Q: The target is a transcription elongation factor GreA/GreB N-terminal domain-containing protein from Candidatus Woesebacteria.

Target sequence: MDKSIRYQELLKKREKAREKLDRAKKALGHPHLDFMSAHDLAESDFKVWSAYLADIEKEIKELEDLLKIKKTNSEGILRGGTAKR

Starting nanobody, numbered sequentially along its chain: QVQLQESGGGLVQAGGSLRLSCAASERIFSFTSMGWFRQAPGREREFLAQIRFFMDRTYYAESVKDRTTISRDNAKNTVYLEMNNLNADDTGIYFCAASDSPVVGREGAFEYWGQGTQVTVSS

The two are predicted to dock like this:
Amino acid sequence: MDKSIRYQELLKKREKAREKLDRAKKALGHPHLDFMSAHDLAESDFKVWSAYLADIEKEIKELEDLLKIKKTNSEGILRGGTAKR
Amino acid sequence: QVQLQESGGGLVQAGGSLRLSCAASERIFSFTSMGWFRQAPGREREFLAQIRFFMDRTYYAESVKDRTTISRDNAKNTVYLEMNNLNADDTGIYFCAASDSPVVGREGAFEYWGQGTQVTVSS
């Protein structure tokens, strides 16, 4: 199995998933309650991308252990804060 | 550039089983998911099964979930569809598809499609 290539693919997919999740989260926060179909789509996107991102992060951690790469708490976003999950 | 090639179709007896293969021109892990759809003449394309490669999560249409299995073989760059207990309503063209999105079961979420392979179930 080509785990190093898989790791690089997962890093790319993590970035895409974070972007998609952020867009879905922002859509859910908009006060546009007279447009229910847009809210339903945003809620569906939030659930799908959130579950997918969680799976990606689990596998990234597993591969970092196997490849002896230094582990990190969620990349880059942890400036001045404590990691959560 | 991305090419998906289905194989394994043909004539099958009612009550029998089929095993379709979909070979990808790229590593299957370069996609987020791959899946299978089918189309009977004059009908819309119908979702059957999907595998999401990270954690190998599988999803099935309710109408076929009790007799259908989707699986993968990374060394062969291939995804499989197995379906048992076939009947005449299973006749149609079976398509392999791939997506860069984890969305399940929606035809419009799949960017790449094979040409399809005919499956005909005889009584």
């Amino acid at each position: 199995m080509d785990k190093s290539i898989r790791y690089q693919e997962l890093l790319k997919k993590r970035e895409k998933a974070r972007e998609k999740l952020d867009r879905a989260k922002k859509a859910l926060g908009h006060p546009h309650l007279d447009f229910m179909s847009a809210h339903d789509l945003a809620e569906s996107d939030f659930k799908v991308w959130s579950a997918y991102l969680a799976d990606i992060e689990k596998e990234i951690k597993e591969l970092e252990d196997l490849l002896k790469i230094k582990k990190t708490n969620s990349e880059g976003i942890l400036r001045g804060g404590t990691a959560k999950r | 550039q991305v090419q998906l090639q289905e194989s394994g179709g043909g004539l099958v007896q009612a009550g029998g089983s089929l095993r379709l293969s979909c070979a990808a021109s790229e590593r299957i892990f370069s996609f987020t998911s791959m899946g299978w759809f089918r189309q009977a003449p004059g009908r819309e394309r119908e979702f059957l099964a999907q595998i999401r490669f990270f954690m190998d999560r599988t999803y099935y249409a309710e109408s076929v979930k009790d007799r259908t299995t989707i699986s993968r073989d990374n060394a062969k760059n291939t995804v499989y569809l197995e379906m048992n207990n076939l009947n005449a309503d299973d006749t149609g063209i079976y398509f392999c598809a791939a997506s860069d999105s984890p969305v399940v079961g929606r035809e419009g979420a799949f960017e790449y499609w094979g040409q399809g392979t005919q499956v005909t179930v005889s009584s």

A: All structures and outcomes here are computed predictions, plausible but not confirmed by measurement.

Q: The first design changes the binder's phenylalanine 31 to methionine, methionine 55 to valine and serine 101 to glycine, in CDR1, CDR2 and CDR3 respectively. What happens?

A: The starting nanobody has no reliable placement on the target, so the old residues have no known partners. This design is expected to be a weaker binder. It cannot be placed reliably either, leaving the loss unexplained.

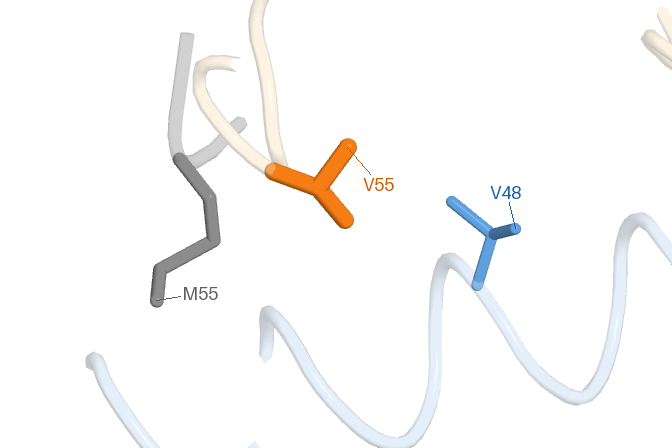
Methionine 55 to valine near target Val48, with the old binder overlaid on the new pose, the old side chain gray, the new one orange and target residues blue. The close-ups each come from a single predicted structure, whose polar contacts are dashed; the text follows the consensus of the predictions, so the two can differ.

Q: What about proline 102 to lysine, in CDR3 of the starting nanobody?

A: Pro102 has no assignable contacts, and the edit is expected to hurt. The pose stays uncertain. Proline restricts the backbone, so removing it may loosen the loop.

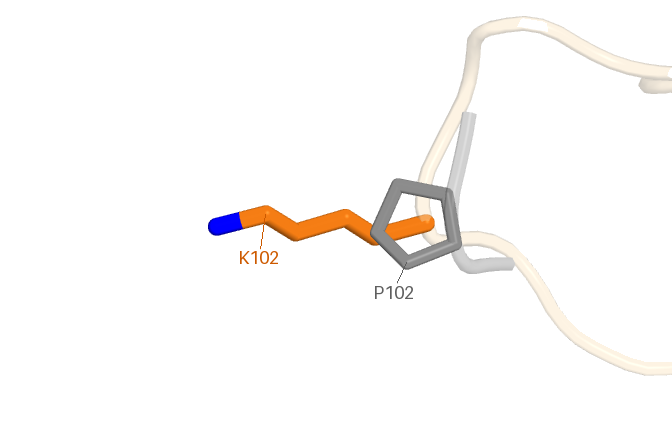
Proline 102 to lysine, with the old binder overlaid on the new pose.

Q: And arginine 52 to lysine and arginine 57 to leucine in CDR2, with serine 101 to isoleucine?

A: The old contacts are again unknown, and the result is a predicted loss against the start. The binder gives up a positive charge and adds hydrophobic surface, but there is no dependable pose to show whether either matters.

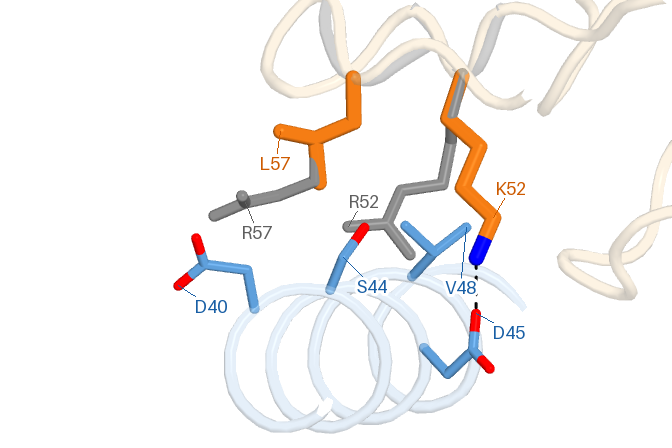
Arginine 52 to lysine and arginine 57 to leucine, overlaid near target Asp40, Ser44, Asp45 and Val48.

Q: How does the start respond to arginine 57 to lysine, aspartate 100 to alanine and proline 102 to arginine?

A: None of these has an established partner, and the design is predicted to bind more weakly. CDR3 becomes more positive and loses its proline, as with Lys102. That could be a shared cause, though the placement remains unresolved.

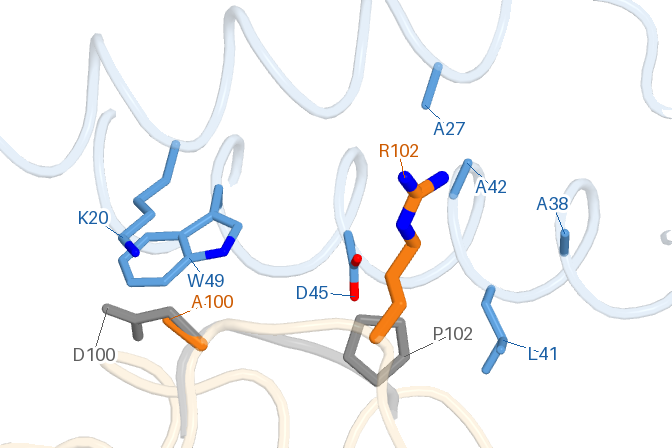
Proline 102 to arginine and aspartate 100 to alanine, overlaid near target Lys20, Leu41, Asp45 and Trp49.

Q: What of threonine 32 to serine in CDR1, with phenylalanine 54 to histidine and arginine 57 to asparagine in CDR2?

A: What these residues touch at the start is unclear, and together the edits are expected to hurt. Histidine is more polar than phenylalanine, but no trustworthy contacts link that to the loss.

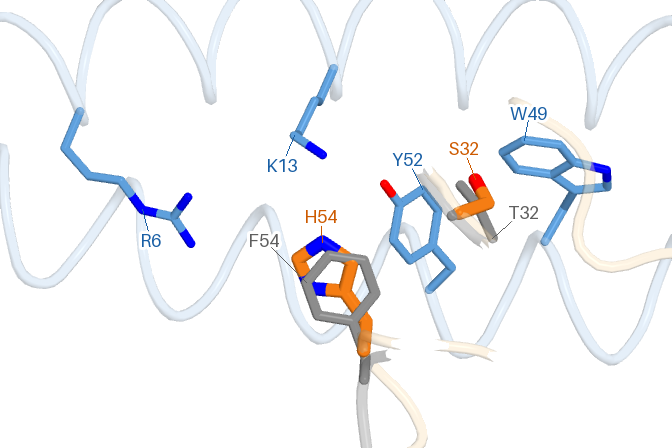
Phenylalanine 54 to histidine and threonine 32 to serine, overlaid near target Arg6, Lys13, Trp49 and Tyr52.

Q: Suppose threonine 32 to serine comes instead with phenylalanine 29 to aspartate in CDR1 and serine 99 to threonine in CDR3?

A: With the old contacts still unknown, this is another predicted loss. An aromatic ring gives way to a small charged group, but the pose is too uncertain to blame any one edit.

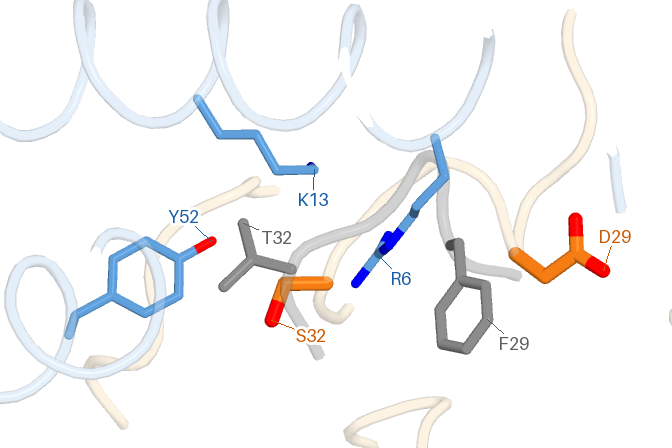
Threonine 32 to serine and phenylalanine 29 to aspartate, with target Arg6, Lys13 and Tyr52.

Q: What does arginine 57 to glutamate do alone?

A: Arg57 has no definite partner, and predicted binding is about unchanged. The pose stays unsettled, and the indifference to a charge reversal suggests this side chain contributes little here. The start remains the best design so far.

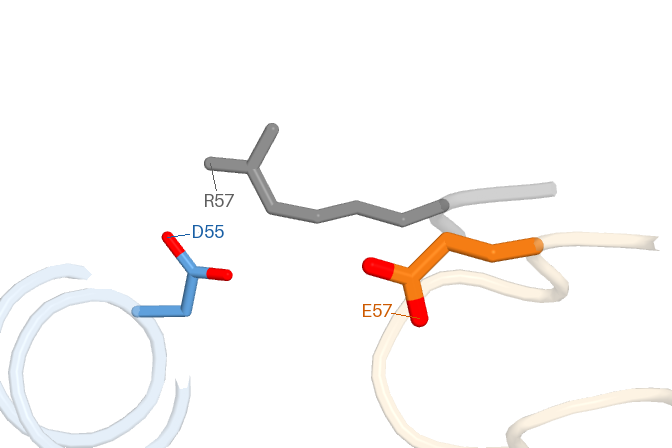
Arginine 57 to glutamate, with target Asp55.

Q: And serine 30 to aspartate, in CDR1?

A: Ser30 has no known contacts. The edit brings a predicted gain and is carried forward in the best design so far. The binder now takes a defined position, with its Asp30 close to target Glu9. Two negative charges should repel, so this contact does not explain the improvement.

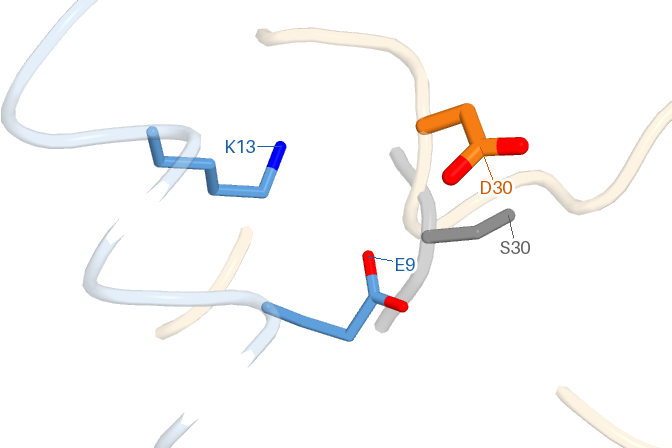
Serine 30 to aspartate, with target Glu9 and Lys13.

Q: From there, what follows from aspartate 30 to serine, threonine 32 to serine and methionine 55 to tryptophan?

A: Beforehand, Asp30 lies near target Glu9, Thr32 rests against target Tyr52, and Met55 against target Asp55. The new design is predicted to bind much more tightly and becomes the best design so far, with all three edits kept.

The restored Ser30 only grazes target Glu9 and Lys13, and Ser32 still meets target Tyr52. Trp55 lies against target Tyr52 and Asp55 and hydrogen-bonds to the latter. Elsewhere, the binder's Arg27 gains contact with target Ile5, and its Phe29 with target Arg6 and Leu10. Binder Arg52 and Arg57 lose their salt bridges to target Asp55, and Arg52 also leaves target Tyr52.

Tryptophan plausibly suits this patch, offering a broad ring to the tyrosine and a hydrogen-bond donor to the aspartate. Removing the like-charge pair may contribute too, although Asp30 was favored over serine in the starting nanobody. No single edit can take the credit.

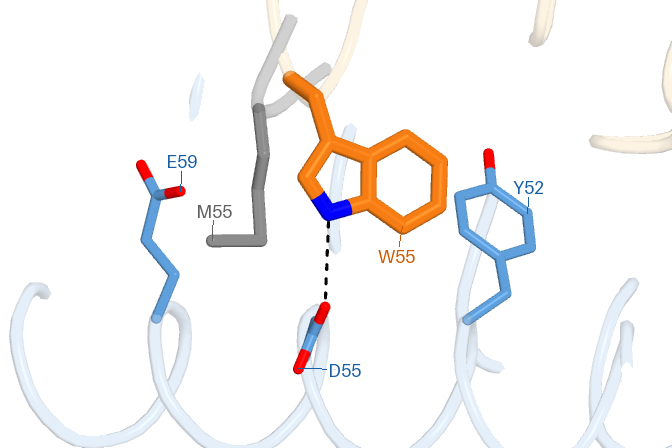
Methionine 55 to tryptophan, with target Tyr52, Asp55 and Glu59.

Q: On that design, what about phenylalanine 29 to aspartate, serine 30 to aspartate and, in CDR3, arginine 106 to aspartate?

A: Phe29 nestles among target Met1, Arg6, Glu9, Leu10 and Lys13, with a backbone hydrogen bond to Lys13. Ser30 makes only glancing contact, and Arg106 forms a salt bridge with target Asp45. The predicted loss is large, and the binder no longer settles into a dependable pose. The edits probably remove the ring's packing while putting negative charges near target Glu9 and Asp45.

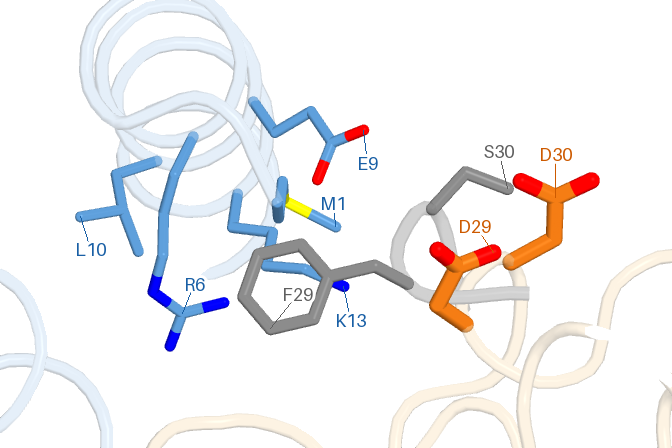
Phenylalanine 29 to aspartate and serine 30 to aspartate, with target Met1, Arg6, Glu9, Leu10 and Lys13.

Q: What if the only edit is phenylalanine 31 to tryptophan?

A: Phe31 hydrogen-bonds through its backbone to target Lys13. This design is expected to be a far weaker binder than the best design so far, and its placement becomes uncertain. Tryptophan could make the same backbone bond, so that contact does not explain the loss. The larger ring may disturb the shape of CDR1.

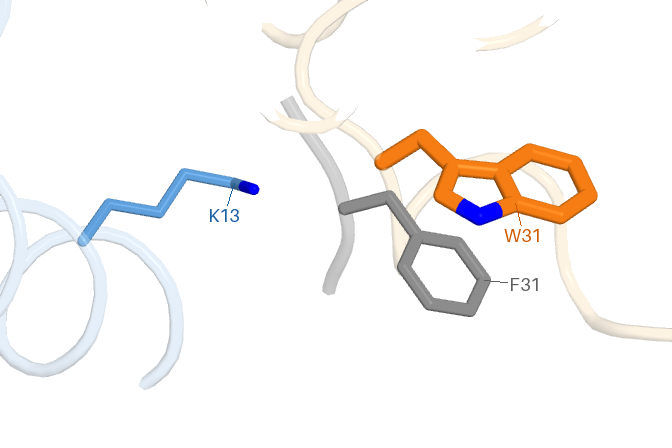
Phenylalanine 31 to tryptophan, with target Lys13.

Q: How about phenylalanine 29 to leucine, aspartate 100 to glutamate and proline 102 to glutamine?

A: Phe29 occupies the patch around target Leu10. Asp100 brushes target Lys16, Trp49 and Tyr52, while Pro102 sits against target Val48, Trp49 and Tyr52. These edits are expected to hurt badly, and no reliable pose remains. Leucine may cover its patch less fully than a ring, and flexible, polar glutamine seems a poor substitute for proline on a largely hydrophobic surface.

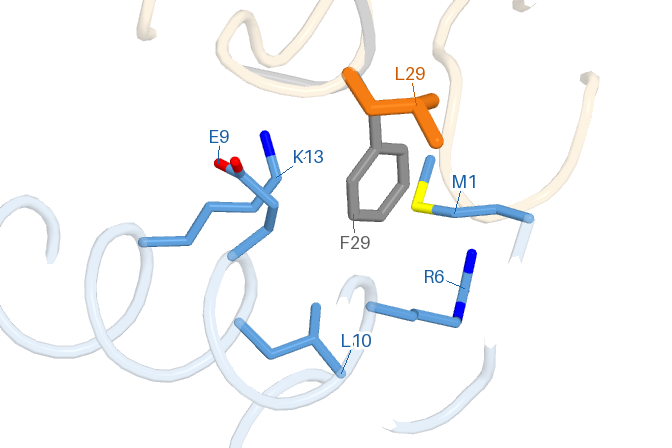
Phenylalanine 29 to leucine, overlaid on the earlier pose with target Met1, Arg6, Glu9, Leu10 and Lys13.

Q: And arginine 27 to valine in CDR1, with phenylalanine 31 to tryptophan and serine 101 to isoleucine?

A: Arg27 leans on target Ile5 and forms a salt bridge with target Glu9. Phe31 has its backbone bond to target Lys13, and Ser101 touches target Trp49. The design is predicted to bind far more weakly, with no clear placement. Valine cannot form the salt bridge, but Trp31 alone already gives a large predicted loss, so the cost of the other edits is unknown.

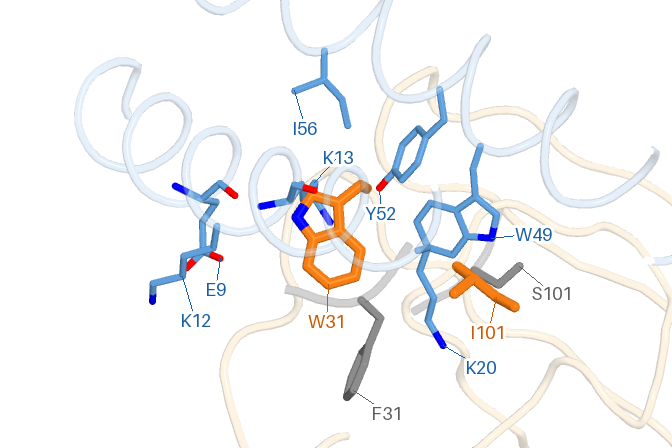
Phenylalanine 31 to tryptophan and serine 101 to isoleucine, overlaid on the earlier pose with target Glu9, Lys13, Trp49 and Tyr52.

Q: What comes of phenylalanine 54 to aspartate, aspartate 100 to glutamate and serine 101 to alanine?

A: Phe54 contacts target Leu10, Tyr52, Asp55, Ile56 and Glu59. Asp100 skims the surface around target Trp49, which Ser101 touches. The outcome is a large predicted loss, and the new contacts cannot be assigned. A likely contributor is Asp54, which removes a well-packed ring and would bring negative charge beside two acidic target residues.

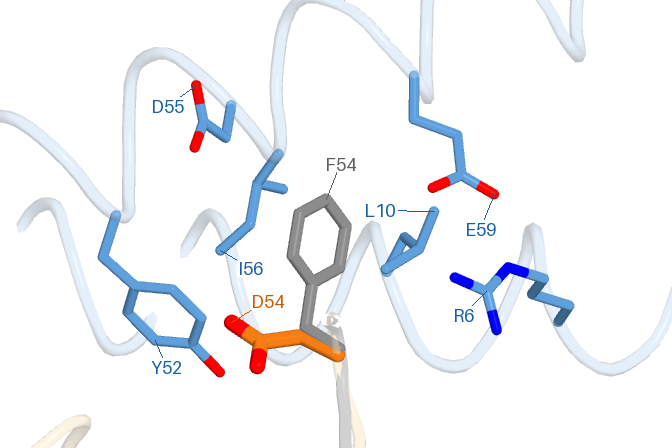
Phenylalanine 54 to aspartate, overlaid on the earlier pose with target Leu10, Tyr52, Asp55, Ile56 and Glu59.

Q: What about arginine 27 to lysine, serine 30 to glycine and phenylalanine 31 to tyrosine, all in CDR1?

A: Arg27 engages target Ile5 and Glu9, Ser30 lightly meets target Glu9 and Lys13, and Phe31's backbone bonds to that lysine. This is expected to be a much weaker binder, though it keeps a defined pose.

Lys27 holds no lasting contact, while Gly30 and Tyr31 both make backbone hydrogen bonds to target Lys13. Binder Phe54 gains contact with target Glu9 and Lys13, and Trp55 with target Ile56, but Phe29 loses its packing against target Arg6, Leu10 and Lys13. The interface appears to shift, and the new contacts probably fail to make up for those CDR1 gives up.

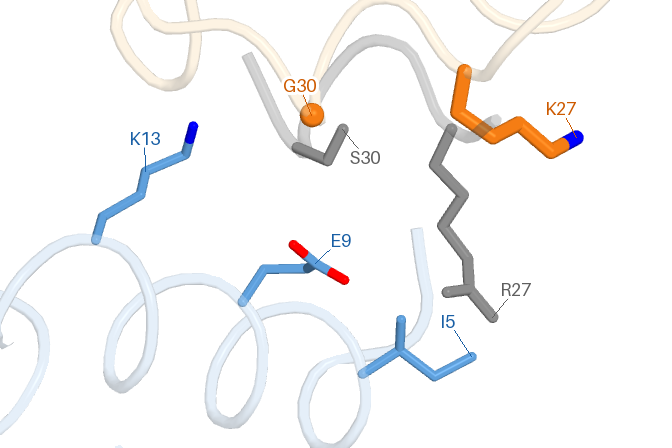
Arginine 27 to lysine and serine 30 to glycine, with target Ile5, Glu9 and Lys13.

Q: And phenylalanine 29 to histidine, serine 30 to aspartate and proline 102 to asparagine?

A: Phe29 fills the patch around target Leu10, Ser30 grazes target Glu9 and Lys13, and Pro102 meets target Val48, Trp49 and Tyr52. The combination is expected to hurt greatly and leaves the pose uncertain. Two nonpolar side chains become polar, which likely weakens packing at both patches.

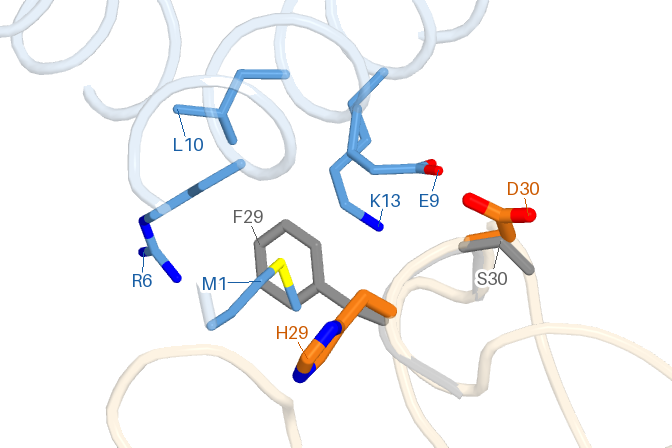
Phenylalanine 29 to histidine and serine 30 to aspartate, overlaid on the earlier pose with target Met1, Arg6, Glu9, Leu10 and Lys13.

Q: Which design is best overall?

A: It is the one that differs from the start only by threonine 32 to serine and methionine 55 to tryptophan, with position 30 back to serine. It is predicted to bind much more tightly than the start, and its interface is modelled with moderate confidence.

Its sequence: QVQLQESGGGLVQAGGSLRLSCAASERIFSFSSMGWFRQAPGREREFLAQIRFFWDRTYYAESVKDRTTISRDNAKNTVYLEMNNLNADDTGIYFCAASDSPVVGREGAFEYWGQGTQVTVSS

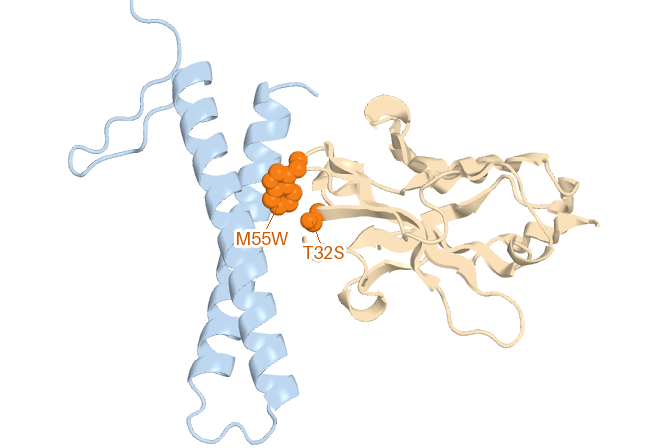
The whole final complex, with the target pale blue, the binder pale orange and the changed side chains, Ser32 and Trp55, as orange spheres.

Q: What does this target want from a binder?

A: The predictions favor nonpolar rings laid against its helices, supported by salt bridges to its acidic residues. In CDR1, that means Phe29 on the patch around target Leu10, Arg27 paired with target Glu9, and backbone hydrogen bonds to target Lys13. In CDR2, Phe54 reaches both target Leu10 and the helix bearing Tyr52, while Trp55 packs and hydrogen-bonds at target Asp55. Trp55 is favored together with a small Ser32, both touching target Tyr52. In CDR3, compact Ser101 and Pro102 meet target Trp49, and positive Arg106 pairs with target Asp45.

Single edits argue against tryptophan at binder position 31 and lysine at 102. Less directly, combined edits argue against smaller or polar side chains at 29 and 54, other polar replacements for Pro102, and giving up Arg27 or Arg106. Even conservative edits in CDR1 can together bring a large predicted loss.